Swapping side chains in a minibinder against a Cytophagales response regulator

The target is a response regulator from Cytophagales, possibly a single domain of it.

Target sequence: MHILVVDDLITDRFIVKKILQPEYHVTTLASAREAMAFASTRPFDIAILNVMLKDDLDGIDLLQDLREMKGPSFQAFAITCHVDDRRASLLLDSGFVEILKKPFDKDLFNRLLTKYRPAPTLVDAPKLRRRAA

Starting binder sequence: MRRRRRRRRRRRRGGSRRSRRREFRRSARFLRRNYRRLSAFRRYLILKAILAFAMDSGDFAALAEVEELFDIVYA

In silico complex, binder last:
């Protein structure tokens, strides 16, 4: 499994890569421009996009651009320091399947991934339990 | 005005780096000794701060120390 991480903060790119790299193939990029260049030639399964990218693009705009290029070949997770209900609804409506809060939680991420890599007996139960929590 | 600006810039740069280096040492030691009783959020904030210093300073020893602390904290 290849995970693409896009975050303009070098410290957060370092942290997420360090946490995930033992288990996953991880590419970290600093900008939407780098992400688009990478995606044009390389496949990935999961994209973790920082919602608040510096300057001109946020993670929503990047997701739209990546989706135009790659189609449904990947799942997108949003990551952010803070989210309210209004912003959460916008992110989900934009095509993010999950919203992660900083600090990055590997155990939560791995549990959420089971929904996109089916375990035959537990698909429905994790979804219901997560909404209740 | 220009003289005040240069003095403030120079002292801020020199003092800020020395002050940040001292804060790095203090924060790294605190994290090493106390991480087990810190929340995930506090561990993250401290790690991020010391990592930022290590990267900004170009100090390979500081970066190596942060990587070691990361391995300890996330082991």

The complexes described here are computed models, and the binding outcomes are predictions drawn from them, not measurements.

The binder's F30, in helix 1, makes no steady contact with the target. Is complex formation predicted to be favoured or disfavoured by F30Y?

Neither; formation is essentially unaffected. Y30 also stays out of steady contact, so its added hydroxyl probably has nothing on the target to engage. The starting design remains the running best.

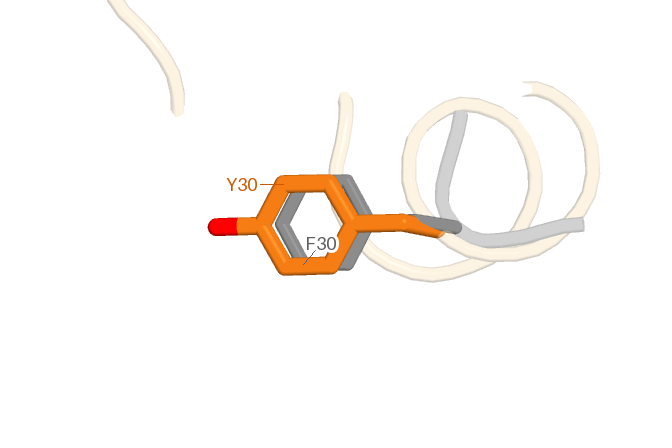
F30Y, with the old side chain gray and the new one orange; target residues, blue in close-ups, are too distant to be drawn here. Here and below, any dashes link polar atoms that lie close in one sampled model; only those that persist from model to model count as bonds in the text.

The binder's K48 rests against target T11 and D12 and forms a salt bridge with D12. Its L51 touches target T11 and F14, and its F70 touches target I15, K18 and I19. Is predicted binding diminished in the K48E, L51W, F70L variant?

Yes, greatly diminished, and the swaps are dropped. The binder can no longer be placed reliably on the target. A glutamate facing target D12 could be repelled, and tryptophan may be too bulky, but this trial cannot separate the effects.

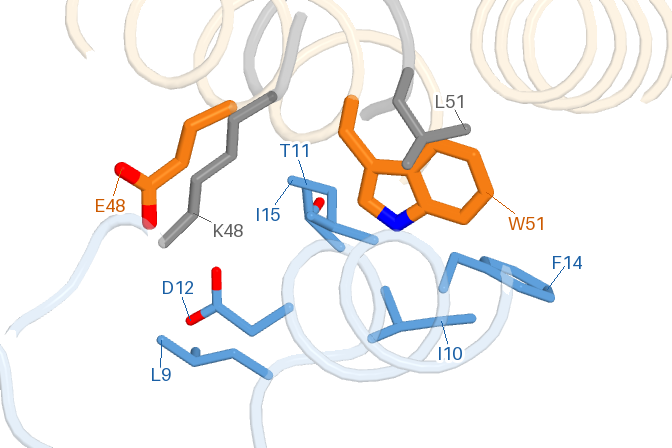
K48E and L51W, with target T11, D12, F14 and I15.

The binder's Y44 hydrogen-bonds to target D12 and lies against D12, I15, K102 and P103. Its L51 meets target T11 and F14, while its A52 only grazes T11. Is the Y44L, L51W, A52L variant expected to bind worse?

Yes, far worse, so the starting design stays. No dependable arrangement of the complex emerges. Leucine cannot supply the tyrosine's hydrogen bond, and two enlarged neighbours may crowd target T11, though no single swap can be blamed.

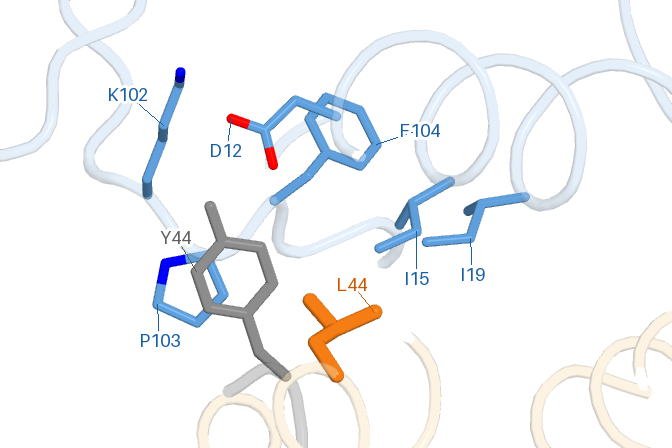
Y44L, with target D12, I15, K102 and P103.

R7 sits in a binder loop with no lasting target contact. Is R7K predicted to be harmful or helpful to the complex?

Neither; roughly neutral. K7 finds no steady partner either, and trading one positive side chain for another outside the interface presumably changes little. The swap is not kept.

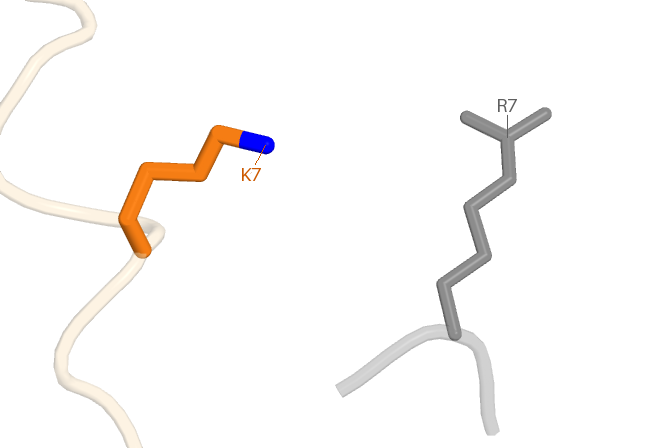
R7K, with the old binder laid onto the new pose and no target residue near enough to draw.

On binder helix 3, E67 leans on target F14, D71 forms a salt bridge with target K18, and Y74 touches target I19. Say we put E67R, D71E and Y74F into the binder. Gain, loss, or no real change in predicted binding?

A large loss, and none of them is kept. The modelled placement is too uncertain to show new contacts. Reversing a charge near target K18 while lengthening its acidic partner may upset that pairing, although the missing tyrosine hydroxyl could also matter.

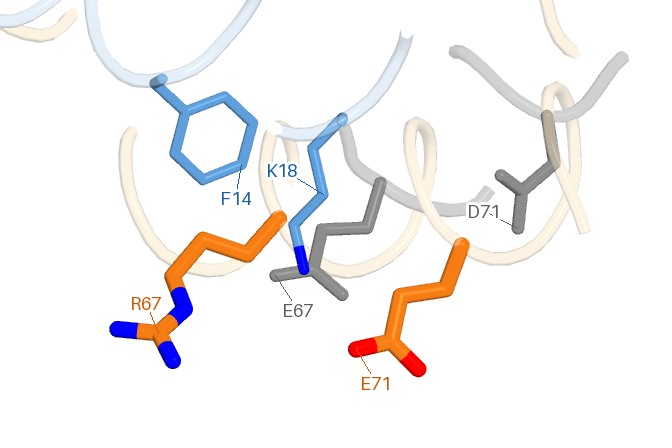
E67R and D71E, with target F14 and K18.

The binder's G14, in helix 1, has no steady target contact. In helix 2, its A52 just brushes target T11, and its M55 touches target I10 and F14. Do G14A, A52R and M55F together raise, lower or preserve predicted binding?

They raise it, and all three enter the running best. Binder R52 now rests on target T11, binder F55 covers target I10, T11 and F14, and binder L51 also reaches target I15. Binder A14 still has no steady contact. Fuller coverage of this largely nonpolar patch is a plausible reason, and alanine may steady helix 1, but the credit belongs to the set.

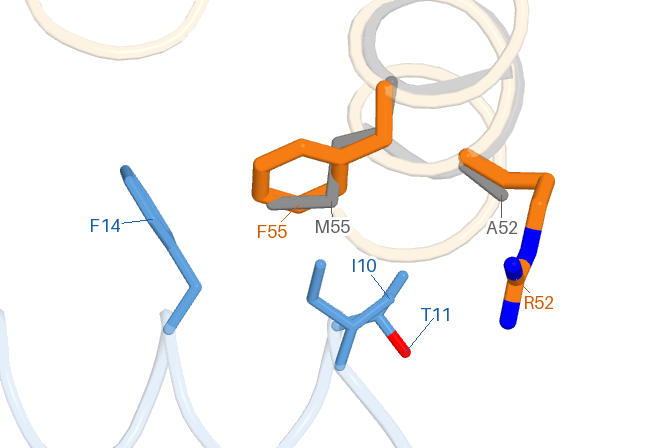
M55F and A52R, with target I10, T11 and F14.

The binder's L51 now sits against target T11, F14 and I15, its R52 against T11, and its L63, in helix 3, against F14. Is complex formation predicted to be favoured or disfavoured by L51Y, R52T and L63Y?

Strongly disfavoured, and the running best stands. The model gives no trustworthy docking. Two tyrosines may overfill the space around target F14, and threonine tends to suit a helix poorly; any of these could contribute.

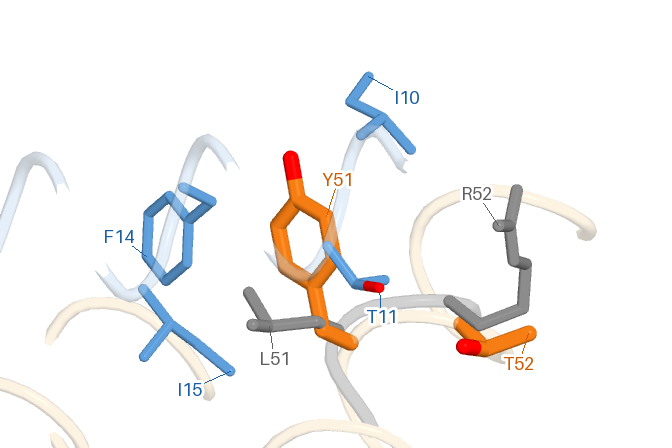
L51Y and R52T, with target I10, T11, F14 and I15.

The binder's Y44, in helix 2, spans target D12, I15, K102 and P103, with a hydrogen bond to D12. Is predicted binding diminished in the Y44D variant?

Yes, diminished, so tyrosine stays. Binder D44 keeps only the contact with target P103, although binder K48 picks up target I15. Aspartate is probably too short to bridge the target's helix and loop, and it brings a negative charge toward the acidic D12.

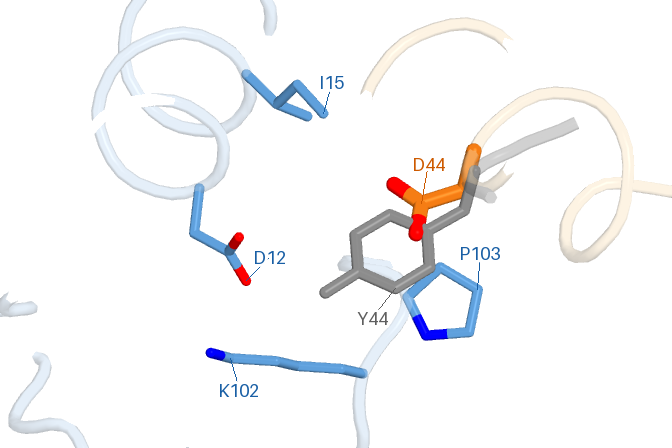
Y44D, with target D12, I15, K102 and P103.

The binder's K48 touches target T11 and pairs with D12, its R52 touches T11, and its F70 lies on target I15, K18 and I19. Is the K48N, R52Q, F70M variant expected to bind worse?

No, better, and it becomes the running best. Binder N48 gives up the salt bridge but hydrogen-bonds to target T11, which binder Q52 also touches. Binder M70 holds target I15 and K18 and exchanges I19 for F14. Flexible methionine may fit this surface more closely, but a joint improvement does not show that every swap helps.

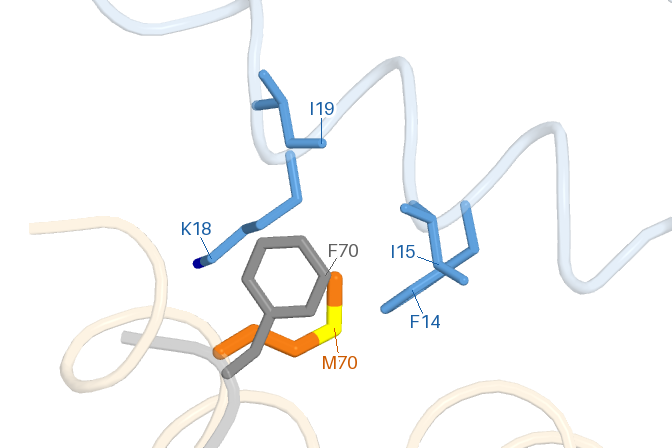
F70M, with target F14, I15, K18 and I19.

The binder's L51 contacts target T11, F14 and I15, its F55 contacts target I10, T11 and F14, and its D71 pairs with target K18. Are L51F, F55Y and D71G predicted to be harmful or helpful to the complex?

Very harmful, and they are discarded. The binder's position becomes uncertain. Glycine removes the charge needed for the salt bridge and may loosen helix 3, while the larger side chains at 51 and 55 may fit poorly.

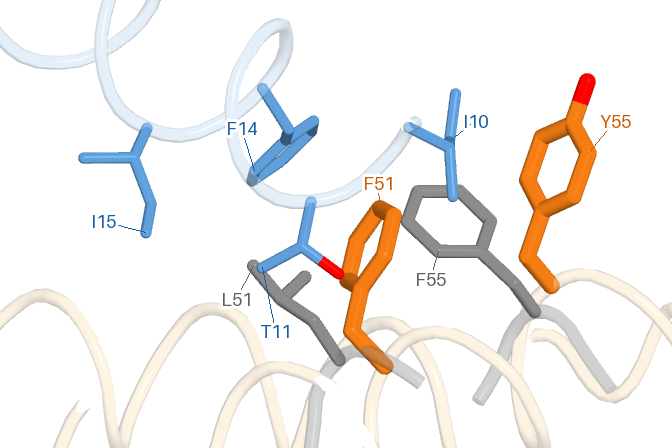
L51F and F55Y, with target I10, T11, F14 and I15.

The binder's E67, D71 and Y74 still meet target F14, K18 and I19 respectively. Say we introduce E67K, D71A and Y74L. Gain, loss, or no real change in computed binding?

A large loss, leaving the running best unchanged. There is no reliable pose to inspect. As in the earlier trial at these positions, helix 3 becomes more positive near target K18, which may be unfavourable. Losing the ring against target I19 is another possible cause.

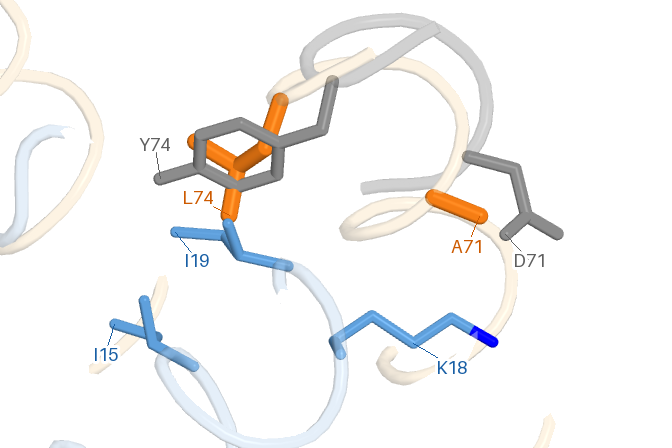
Y74L and D71A, with target I15, K18 and I19.

The binder's F41, in helix 2, rests on P103 in a target loop. Does F41S raise, lower or preserve predicted binding?

It lowers it, and phenylalanine is retained. Binder S41 scarcely reaches target P103. Aromatic rings sit well against proline, and a small polar serine probably cannot replace that surface.

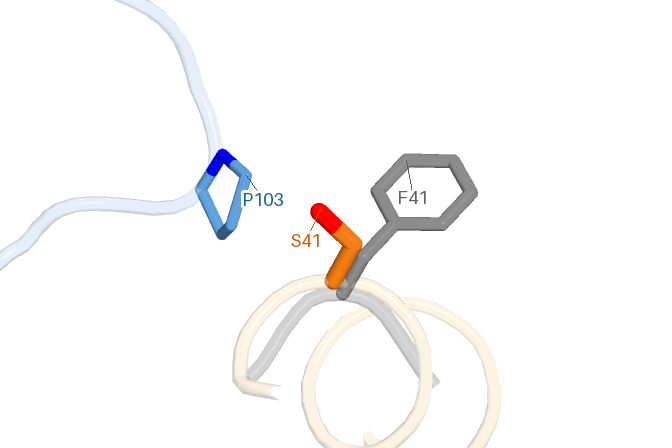
F41S, with target P103.

The binder's L51 lies among target T11, F14 and I15. Is complex formation predicted to be favoured or disfavoured by L51M alone?

Strongly disfavoured, so leucine stays. With no credible placement of the binder, contacts cannot explain the result. Methionine is nonpolar and similar in size, which suggests that leucine's branched shape matters. That would also fit the losses in the trials that included tryptophan, tyrosine or phenylalanine here.

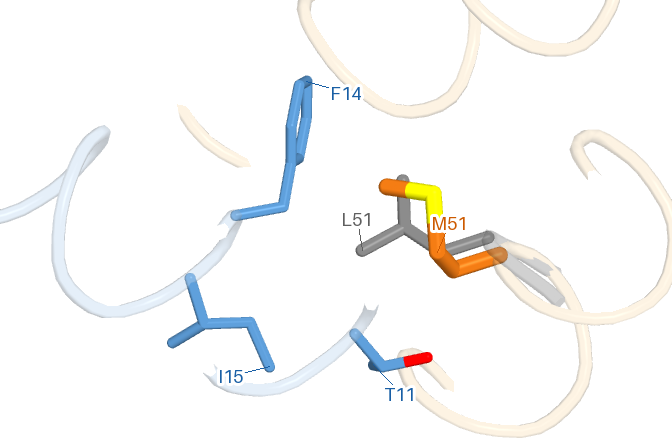
L51M, with target T11, F14 and I15.

The binder's N48 hydrogen-bonds to target T11. Is predicted binding diminished in the N48K variant?

No; it is enhanced, and K48 joins the running best. The lysine hydrogen-bonds to target T11 and restores the salt bridge with target D12, probably because it has both the reach and the charge. The earlier gain with K48N therefore seems to have come from the accompanying swaps, in spite of the asparagine.

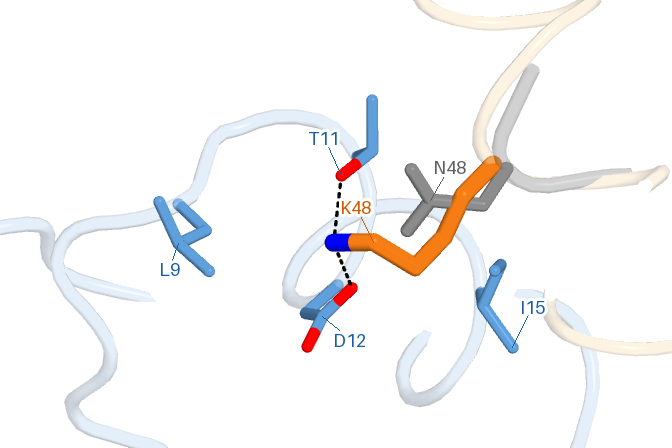
N48K, with target L9, T11, D12 and I15.

The binder's R7 has no steady target contact, its Q52 lies on target T11, and its M70 meets target F14, I15 and K18. Is the R7K, Q52R, M70F variant expected to bind worse?

Yes, far worse, and it is set aside. Binder K7 remains out of contact, R52 only skims target T11, and F70 trades target F14 for I19. Binder K48 now leans on target D12 but loses its hydrogen bond to T11, and binder Y74 leaves target I19. Since R7K was about neutral alone, the swaps at 52 and 70 are the likelier causes.

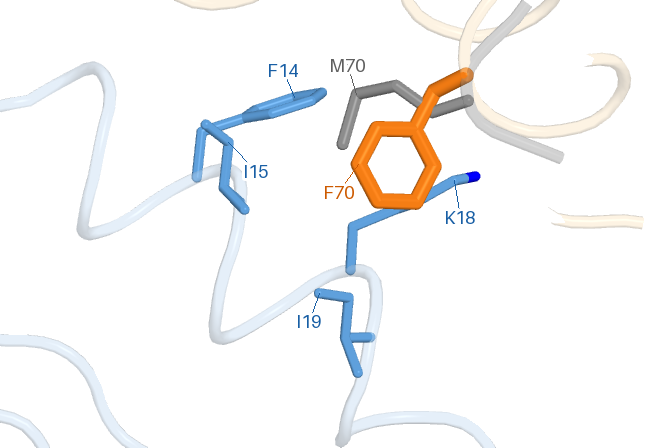
M70F, with target F14, I15, K18 and I19.

The binder's A49, in helix 2, and I72, in helix 3, have no steady target partners, while its M70 touches target F14, I15 and K18. Are A49G, M70F and I72L predicted to be harmful or helpful to the complex?

Harmful, and none is carried forward. Binder G49 and L72 stay out of contact, F70 again touches target I19 in place of F14, and binder L63 loses F14 too. Thinner coverage of that target ring may be responsible, though glycine could also weaken helix 2.

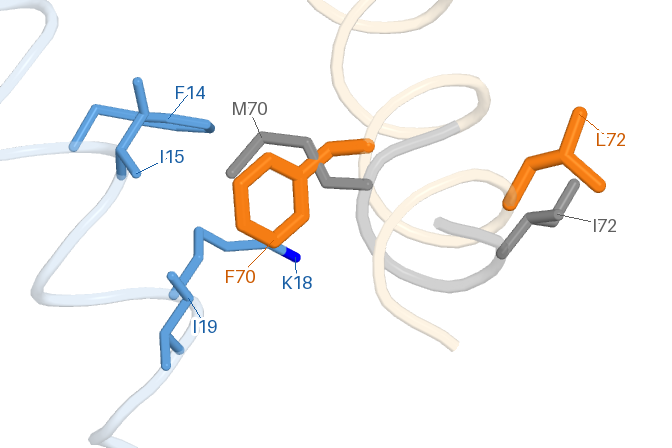
M70F and I72L, with target F14, I15, K18 and I19.

The binder's Q52 rests against target T11. Say we build Q52F into the binder. Gain, loss, or no real change in predicted binding?

A loss, so glutamine stays. Despite its size, binder F52 makes only glancing contact with target T11. A rigid ring may be less able than glutamine to settle against this small polar residue.

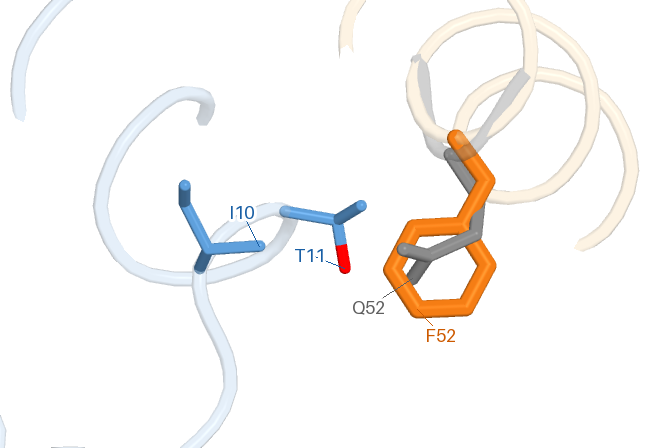
Q52F, with target I10 and T11.

The binder's M70 lies across target F14, I15 and K18. Does M70Q raise, lower or preserve modelled binding?

It lowers it, and the swap is not kept. Binder Q70 touches target I15 and K18 and hydrogen-bonds to the I15 backbone, but leaves F14. Binder L47 gains contact with target I15, and binder E67 with target K18. These additions apparently do not repay the cost of placing a polar amide on a mostly nonpolar surface.

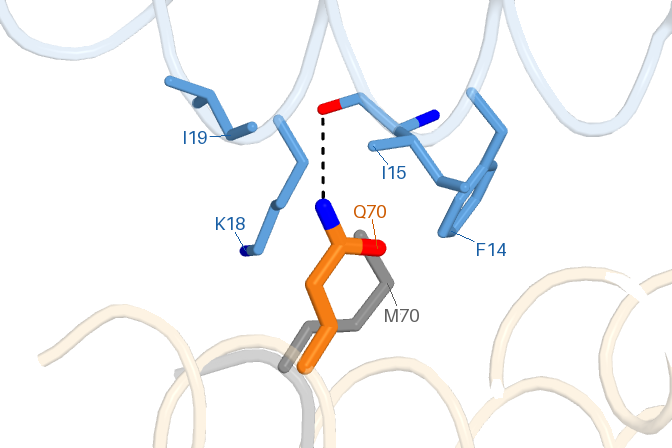
M70Q, with target F14, I15, K18 and I19.

With the binder's M70 still against target F14, I15 and K18, is complex formation predicted to be favoured or disfavoured by M70F alone?

Disfavoured, and methionine remains. Binder F70 touches target I15, K18 and I19 but not F14. This isolates a swap previously made only alongside others. Both phenylalanine and glutamine give up target F14, which suggests that reaching it is part of methionine's advantage.

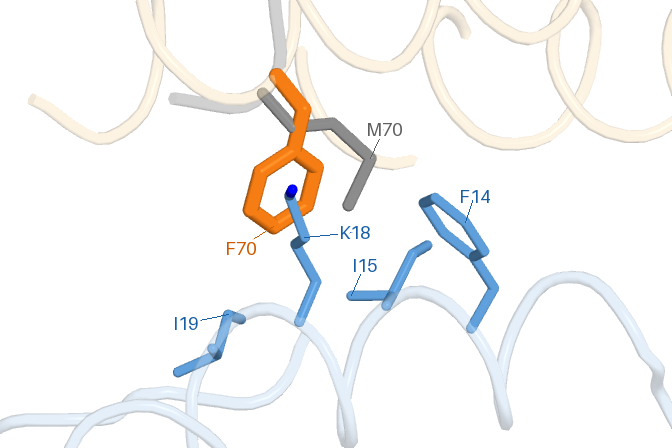
M70F, with target F14, I15, K18 and I19.

The best design overall is the one produced by the N48K trial. It differs from the start by G14A, A52Q, M55F and F70M, is predicted to bind far better, and has a confidently modelled interface.

Final binder sequence: MRRRRRRRRRRRRAGSRRSRRREFRRSARFLRRNYRRLSAFRRYLILKAILQFAFDSGDFAALAEVEELMDIVYA

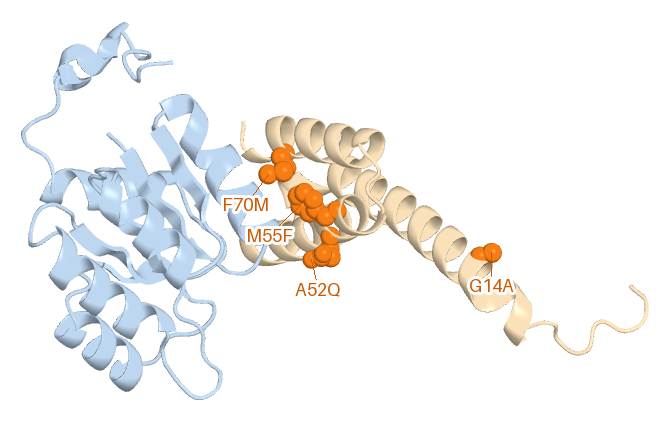
The whole final complex, with the target pale blue, the binder pale orange and the side chains that differ from the start as orange spheres.

What, then, does this target want from a binder?

The predictions favour two binder helices covering the nonpolar stretch of target I10, F14, I15 and I19, with opposite charges facing target D12 and K18. On binder helix 2, they favour an aromatic ring at 41 for target P103, a tyrosine at 44 reaching from that loop to target D12, and a lysine at 48 serving target T11 and D12. Leucine at 51 appears especially hard to replace, and glutamine does better than phenylalanine at 52. Phenylalanine at 55 covers target I10, T11 and F14, though its benefit is seen only in combination.

On binder helix 3, the predictions favour a flexible, nonpolar methionine at 70 that reaches target F14. They also support keeping binder L63 and E67 against target F14, D71 paired with target K18, and Y74 on target I19, although these are tested only in groups.

The changes to avoid, by these predictions, are small polar residues at binder positions 41 and 44, loss of the positive charge at 48, methionine or aromatics at 51, phenylalanine at 52, phenylalanine or glutamine at 70, and probably added positive charge near target K18. Conservative swaps away from the interface, as at binder positions 7 and 30, make little predicted difference.